# Antibody replacements at the surface of a Mesorhizobium transporter

The binder covered a largely helical surface of a proton-conducting membrane transporter from Mesorhizobium, where hydrophobic side chains lay among charged ones. The sequence shown may be just one domain of that protein.

Target: MIGIGPVNEQKLHDLGVRTYAQIAAWTAADIKRIEDVLQFDGRIERERWIEQAKLLAAGDEKEFARRFPTAGTASNT

Starting antibody Fv: VH: QVQLVQSGAELKKPGSSVKVSCKASGYTFTDYYMNWVKQAPGQGLEWIGRIDPEDGETHYNQDFKDKATLTVDKSTNTAYMELSSLRSEDTAVYYCARQGFLSLEDWGQGTLVTVSS VL: DIQMTQSPSTLSASVGDRVTITCKASENILKVLSWYQQKPGKAPKLLIYGAKYLATGVPSRFSGSGSGTDFTLTISSLQPDDFATYYCGQQFNVQLTFGQGTKVEVK

A model of the two together, with the target as the first chain:
């Protein structure tokens, strides 16, 4: 996903967030708690994490690449 | 509803091995790390390691890396922990615990392993 | 490894008392701190995650606070069901570690 970066992606995995479907299911309350705990400052909304996760969880790679053109380098690993 | 059901108590002799099972239900087994935790009689909680059920990748506490082996069977939604070369110090209750976001959310009922000389 | 130090080790209290348990991490873990309750013969039960967020079904008399290295679990008015051992645990990195536990027992 664009904006997560390798360090944050590994951190999420270590914290128990392992699939795009899990991120796609986050509610507004979940996002608030996650940003509080990890001390993010509106990053999840600003970097459109939920929107990216929904497309990736659905396997909609064409739509994802069209809306997030640089994400391919982050998701190929 | 998440459930983790562990195999029954074991009485073992020193030098033998034991394999404890943890059958998961009520969630997608491969989406969450499975952890194992030791609690010796009258003692606190000690993390043994975790396994990624998707690809079998493991991470161990250094103290257990020559003692415990974690595996999974995706077809039965079951995690396993094998303890080798059993000694009296291995007598404990062993828990499996599903790793949720920020916590160990769901725990098995525990399996007592007793190693008697 | 991140060391977790709880205090006190044992706490004697009466029903209705305000109980405070502390947990100190050896390095900054942000708010990635959980509290677990364990009764004799039972598995641990998650009470609080993210330092202050109550797990489902946990009574509101339980609260948590802290960030960085210093964390607190508070029971505002101790009930008979609350006599148990409490553990803090960190999930900030892959090497999960727990505090030594605090036994809350009848005064």
């Amino acid at each position: 996903m664009i904006g997560i970066g390798p360090v944050n992606e590994q951190k999420l995995h270590d914290l128990g967030v392992r699939t795009y479907a899990q991120i796609a299911a986050w509610t507004a309350a979940d996002i608030k708690r996650i940003e509080d705990v990890l001390q993010f400052d509106g990053r999840i909304e600003r970097e459109r994490w939920i929107e990216q996760a929904k497309l990736l969880a659905a396997g909609d790679e064409k739509e994802f690449a069209r809306r997030f053109p640089t994400a391919g380098t982050a998701s190929n690993t | 509803q998440v459930q983790l059901v562990q195999s029954g108590a074991e009485l073992k002799k020193p030098g033998s091995s034991v394999k404890v099972s943890c059958k998961a239900s009520g969630y997608t087994f491969t989406d969450y790390y499975m952890n194992w935790v030791k609690q010796a009689p009258g003692q606190g909680l000690e993390w043994i390691g975790r396994i990624d059920p998707e690809d079998g990748e493991t991470h161990y506490n250094q103290d257990f890396k020559d003692k415990a082996t974690l595996t999974v069977d995706k077809s039965t939604n079951t995690a396993y922990m094998e303890l080798s070369s059993l000694r009296s110090e291995d007598t404990a209750v062993y828990y499996c615990a599903r790793q949720g976001f920020l916590s160990l959310e769901d725990w098995g009922q525990g399996t007592l392993v007793t190693v008697s000389s | 490894d991140i060391q977790m130090t709880q205090s006190p080790s044992t706490l004697s209290a009466s029903v209705g008392d305000r109980v405070t348990i502390t947990c100190k991490a050896s390095e900054n873990i942000l708010k990635v701190l959980s509290w677990y309750q364990q009764k004799p013969g039972k598995a641990p039960k998650l009470l609080i995650y993210g330092a202050k967020y109550l797990a489902t079904g946990v009574p509101s008399r339980f609260s948590g606070s802290g960030s960085g290295t210093d964390f607190t679990l508070t029971i505002s008015s101790l009930q008979p069901d609350d006599f148990a051992t409490y553990y803090c645990g960190q999930q900030f990195n892959v090497q999960l570690t727990f505090g030594q536990g605090t036994k809350v027992e009848v005064k």

Numbering runs sequentially along each chain rather than following an antibody scheme. Nothing was measured at the bench: all structures and effects on binding were computed. Each mutant was built on the running best and compared with it, and its replacements were kept only if predicted binding improved.

## 1. Light F92

The first mutant changed F to Y at light position 92 in CDR-L3, where the backbone hydrogen-bonded to target K11. The model estimated that this boosted binding, making it the running best. Y92 kept the bond and also packed against K11, while heavy Y33 and R50 gained hydrogen bonds to the target backbone. These additions may together explain the gain.

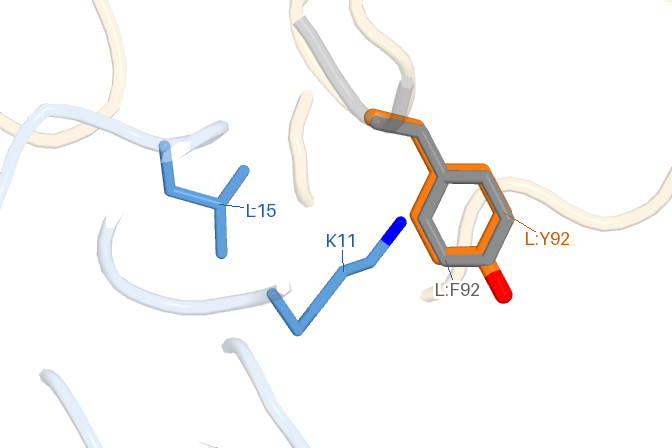
F to Y at light 92 near target K11 and L15, with the old side chain gray, the new one orange and target residues blue. In every panel, a dashed line is a polar contact in that particular model; the description keeps to bonds found in a majority of the models.

## 2. Heavy G100

Next came G to A at heavy position 100, a CDR-H3 residue that only grazed target L15. This sequence was predicted to bind about as tightly as before. The added methyl found no further contact, and light Q91 lost a hydrogen bond to the target backbone.

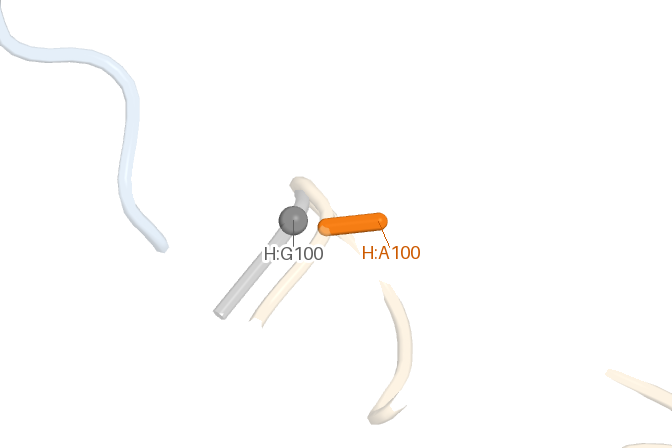
G to A at heavy 100, with no target residue close enough to draw.

## 3. Light V32

The replacement was V to F at light position 32, in CDR-L1, which lightly brushed target L15, V37 and L38. With it in place, the binder appeared in the model to underperform the running best. No reliable pose emerged, though the ring may have been too bulky for the space.

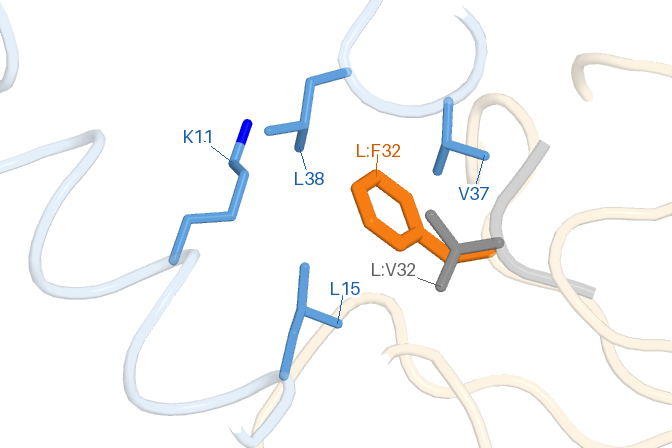
V to F at light 32 near target K11, L15, V37 and L38.

## 4. Heavy D52

Changing D to Q at heavy position 52 neutralized a CDR-H2 residue that formed a salt bridge with target R18. Predicted affinity was roughly conserved. Q52 packed against R18, and heavy D55 and E57 formed salt bridges to it, probably compensating for the missing charge.

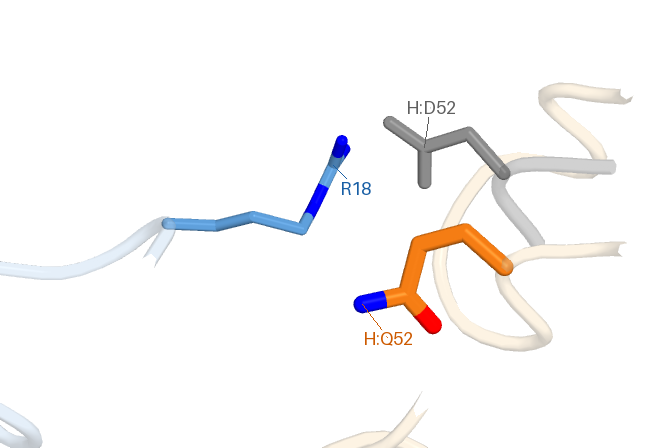
D to Q at heavy 52 beside target R18.

## 5. Light G50

This mutant changed G to W at light position 50 in CDR-L2, previously in marginal contact with target V37. Computed binding stayed about level. The tryptophan packed against target R33, I34 and V37, but light K31 and Y53 lost contacts with V37, suggesting an even trade.

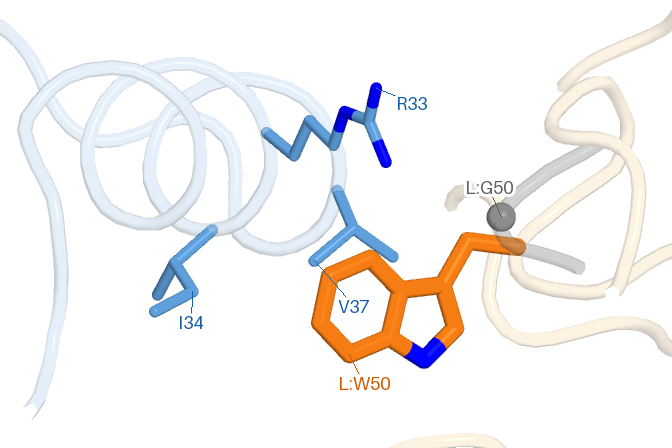
G to W at light 50 near target R33, I34 and V37.

## 6. Heavy Y33 and light Y92

Two replacements came together: Y to F at heavy position 33 and Y to E at light position 92. The former tyrosine packed against target H13 and R18 and hydrogen-bonded to the H13 backbone; the latter contacted target K11. The predicted result was near parity with the running best. F33 lost the hydrogen bond but added packing against target D14, while E92 formed a salt bridge with K11. Gains and losses may have cancelled.

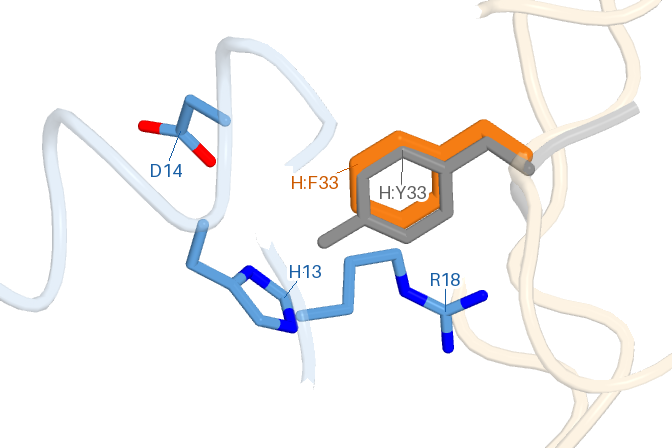
Y to F at heavy 33 near target H13, D14 and R18.

## 7. Light K31 and Y92

The light chain received K to H at position 31 and Y to L at position 92. K31, in CDR-L1, packed against target D36 and V37, with a salt bridge to the first and a backbone hydrogen bond to the second. Y92 rested against target K11. The model estimated that the pair sharply diminished binding. It gave no dependable pose, and this mutant alone could not assign the blame.

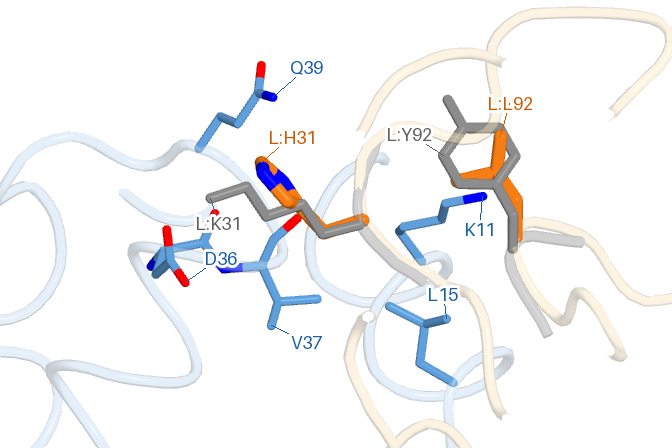
K to H at light 31 and Y to L at light 92, laid onto the earlier pose near target K11, L15, D36, V37 and Q39.

## 8. Light K31

K to H at light position 31 was then tried alone, again replacing the partner of target D36 and V37. This sequence was predicted to bind far more loosely, without a trustworthy pose. The histidine was therefore enough to cause a large loss. Shorter and mostly uncharged, it probably could not sustain the salt bridge.

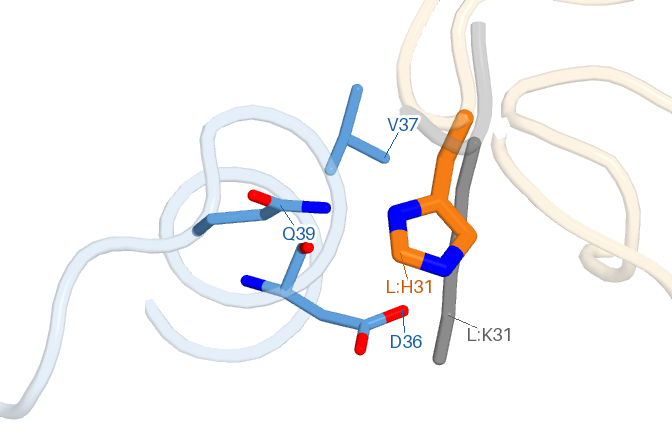
K to H at light 31 near target D36, V37 and Q39.

## 9. Heavy L102 and light V94

This mutant combined L to M at heavy position 102 with V to T at light position 94. L102, in CDR-H3, packed against target V37 and shared a backbone hydrogen bond with target L15; V94, in CDR-L3, had no lasting contact. The modelled binder appeared to outbind the running best, so both were kept. Flexible M102 retained those contacts and added packing against target L15 and I34. T94 brought a hydroxyl and hydrogen-bonded to target Q10 and D14. Either could have contributed.

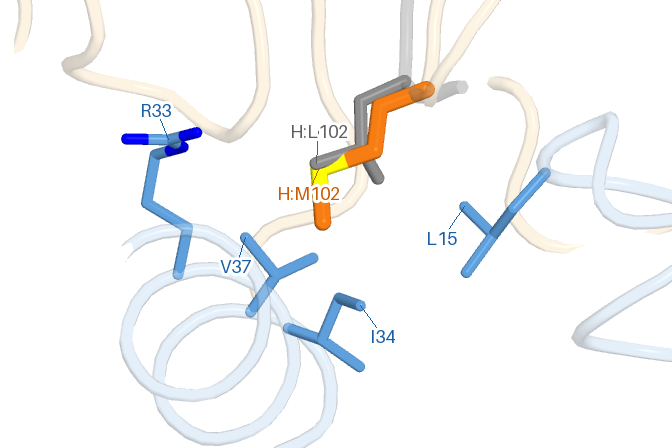
L to M at heavy 102 near target L15, R33, I34 and V37.

## 10. Heavy M102 and light Y92

The replacements were M to L at heavy position 102, which packed against target L15, I34 and V37, and Y to F at light position 92, which leaned on target K11. Together they compromised predicted affinity. L102 did not reach I34, and F92 touched K11 only through a backbone hydrogen bond. Reduced packing was a plausible cause.

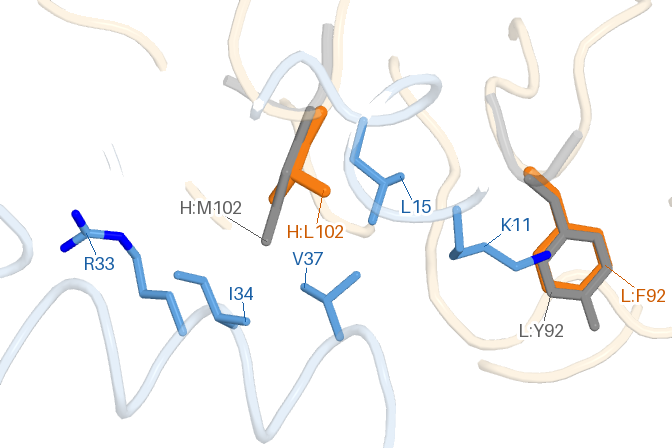
M to L at heavy 102 and Y to F at light 92 near target K11, L15, R33, I34 and V37.

## 11. Light Y53 and T94

Here the light chain took Y to W at position 53 and T to A at position 94. Y53, in CDR-L2, packed against target R33 and hydrogen-bonded to D36, while T94 bonded to target Q10 and D14. Computed binding fell. W53 packed against R33 and D36 without the hydrogen bond, and A94 scarcely reached D14. Losing both hydroxyls probably mattered, in unknown proportions.

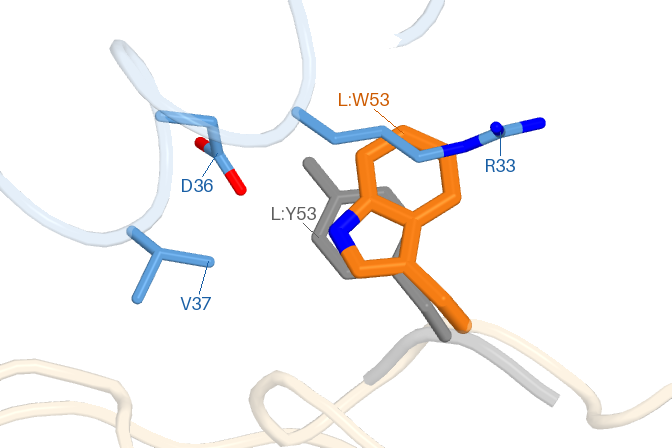
Y to W at light 53 near target R33, D36 and V37.

## 12. Heavy D52 and F101

The heavy chain received D to E at position 52, the salt-bridge partner of target R18, and F to Y at position 101, which packed against target V17 and I34. The prediction was a loss relative to the running best. E52 kept the salt bridge, while Y101 exchanged I34 for target W26. A hydroxyl may have suited this hydrophobic patch poorly, although its effect was not isolated.

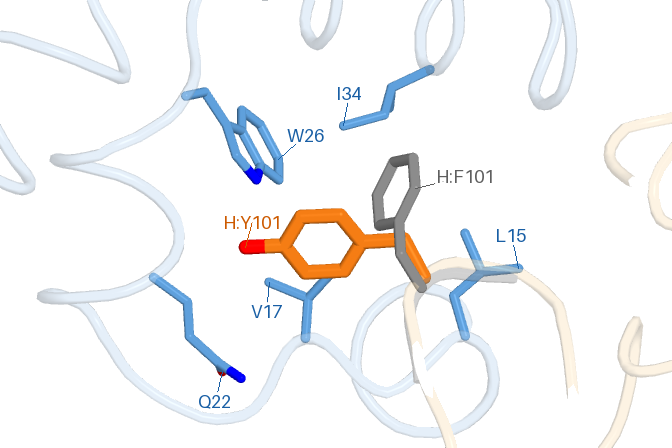
F to Y at heavy 101 near target L15, V17, Q22, W26 and I34.

## 13. Light G50

G to P at light position 50 replaced the glycine that skimmed target V37. The model estimated that this greatly diminished binding, and it found no convincing pose. Since tryptophan had been tolerated, proline's constrained backbone was a likelier cause than its size.

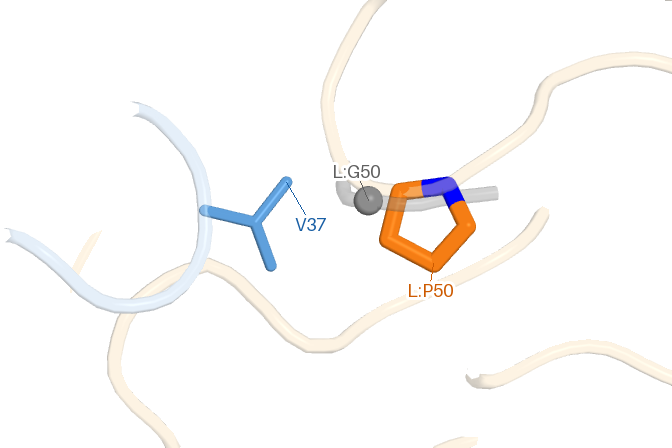
G to P at light 50 beside target V37.

## 14. Heavy Q99 and light V32

This mutant paired Q to L at heavy position 99 with V to A at light position 32. Q99, in CDR-H3, hydrogen-bonded to the backbone of target D14, and V32 now packed against target L15 and V37. The sequence was predicted to bind more tightly and became the running best. L99 packed against target L15 and G16, while A32 made only faint contact. Heavy F101 gained target W26 and D30, and heavy M102 gained target R33. The pair may have let CDR-H3 settle more snugly.

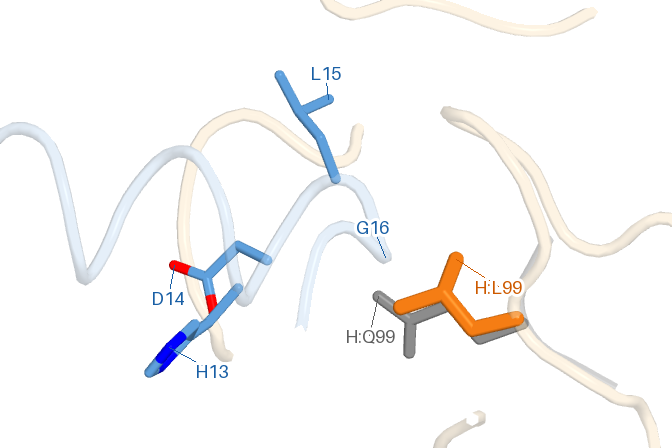
Q to L at heavy 99 near target H13, D14, L15 and G16.

## 15. Heavy D31 and light Y49

The replacements were D to E at heavy position 31, whose backbone hydrogen-bonded to target R18 and Q22, and Y to W at light framework position 49, which packed against and hydrogen-bonded to target R33. The modelled binder appeared to underperform the running best. E31 kept its bonds, but W49 retained only packing, and CDR-H3 lost contact with target D30 and R33. This suggested, without proving, that the tryptophan was responsible.

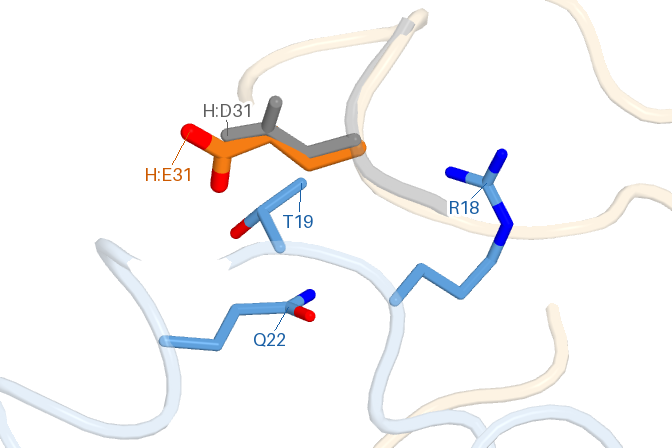
D to E at heavy 31 near target R18, T19 and Q22.

## 16. Light Q91 and Y92

CDR-L3 received Q to L at light position 91, which lay at the fringe of target D14 and L15, and Y to G at light position 92, which packed against target K11. Predicted affinity improved, and both were carried forward. L91 packed against L15, G92 made no steady contact, and light S67 regained a hydrogen bond to target Q39. Better coverage of L15, perhaps helped by glycine's flexibility, may have outweighed the lost K11 contact.

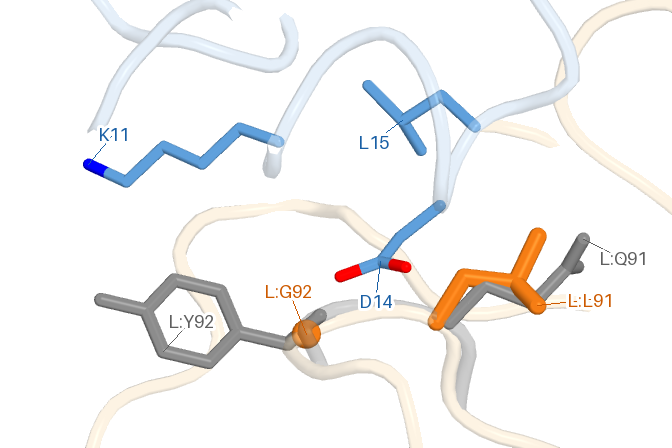
Q to L at light 91 and Y to G at light 92 near target K11, D14 and L15.

## 17. Heavy Y33 and light Y53

This mutant changed Y to E at heavy position 33, which packed against target H13 and R18, and Y to Q at light position 53, which packed against target R33 and D36 and hydrogen-bonded to D36. Computed binding fell steeply. E33 touched only R18, and Q53 only R33. Heavy R50 also lost its salt bridge to target D14, and light K31 its backbone bond to target V37. Removing both rings probably unsettled the neighboring polar contacts.

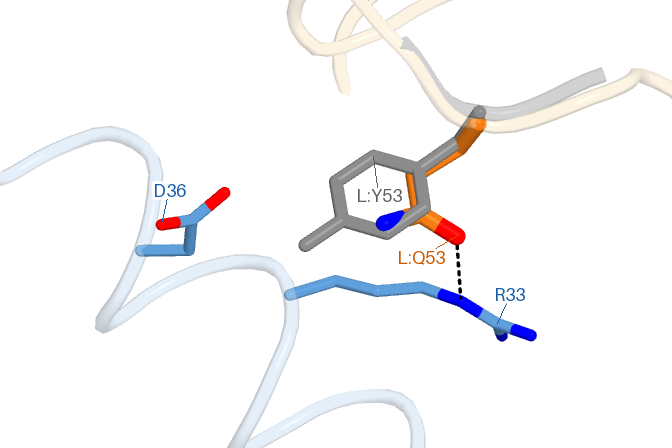
Y to Q at light 53 near target R33 and D36.

## What this target wants from a binder

The overall best was mutant 16, carrying heavy L99 and M102 with light A32, L91, G92 and T94. It was predicted to bind far better than the starting antibody, with moderate confidence in the modelled interface.

Its sequence: VH: QVQLVQSGAELKKPGSSVKVSCKASGYTFTDYYMNWVKQAPGQGLEWIGRIDPEDGETHYNQDFKDKATLTVDKSTNTAYMELSSLRSEDTAVYYCARLGFMSLEDWGQGTLVTVSS VL: DIQMTQSPSTLSASVGDRVTITCKASENILKALSWYQQKPGKAPKLLIYGAKYLATGVPSRFSGSGSGTDFTLTISSLQPDDFATYYCGQLGNTQLTFGQGTKVEVK

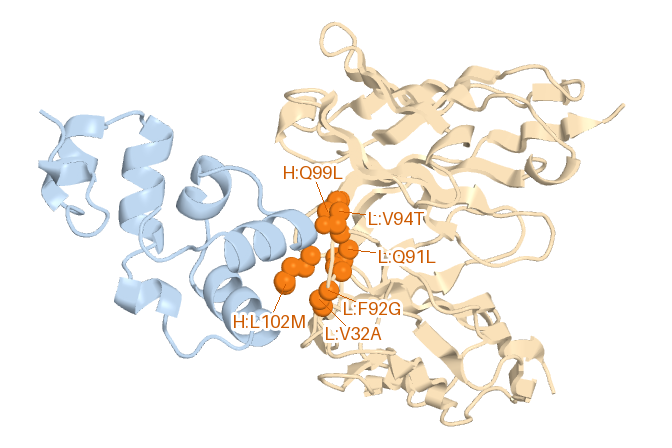
The whole final complex, with the target pale blue, the binder pale orange and side chains differing from the start as orange spheres.

The predictions favored hydrophobic side chains over target L15, V17, I34 and V37, supplied by heavy L99, F101 and M102 and light L91. Around them, they favored light K31 opposite target D36, a small hydrogen-bonding residue at light 94 for target Q10 and D14, and tyrosines at light 49 and 53 along target R33 and D36. An aromatic ring suited heavy 33, and heavy R50 paired with target D14. Target R18 drew acidic partners, though heavy D52 itself was replaceable, as was the ring at light 92. Many of these preferences came from paired replacements and remained tentative.

The clearest things to avoid, according to the predictions, were histidine at light 31, proline at light 50, a bulky ring at light 32, and replacing the rings at heavy 33 and light 53 together with polar side chains.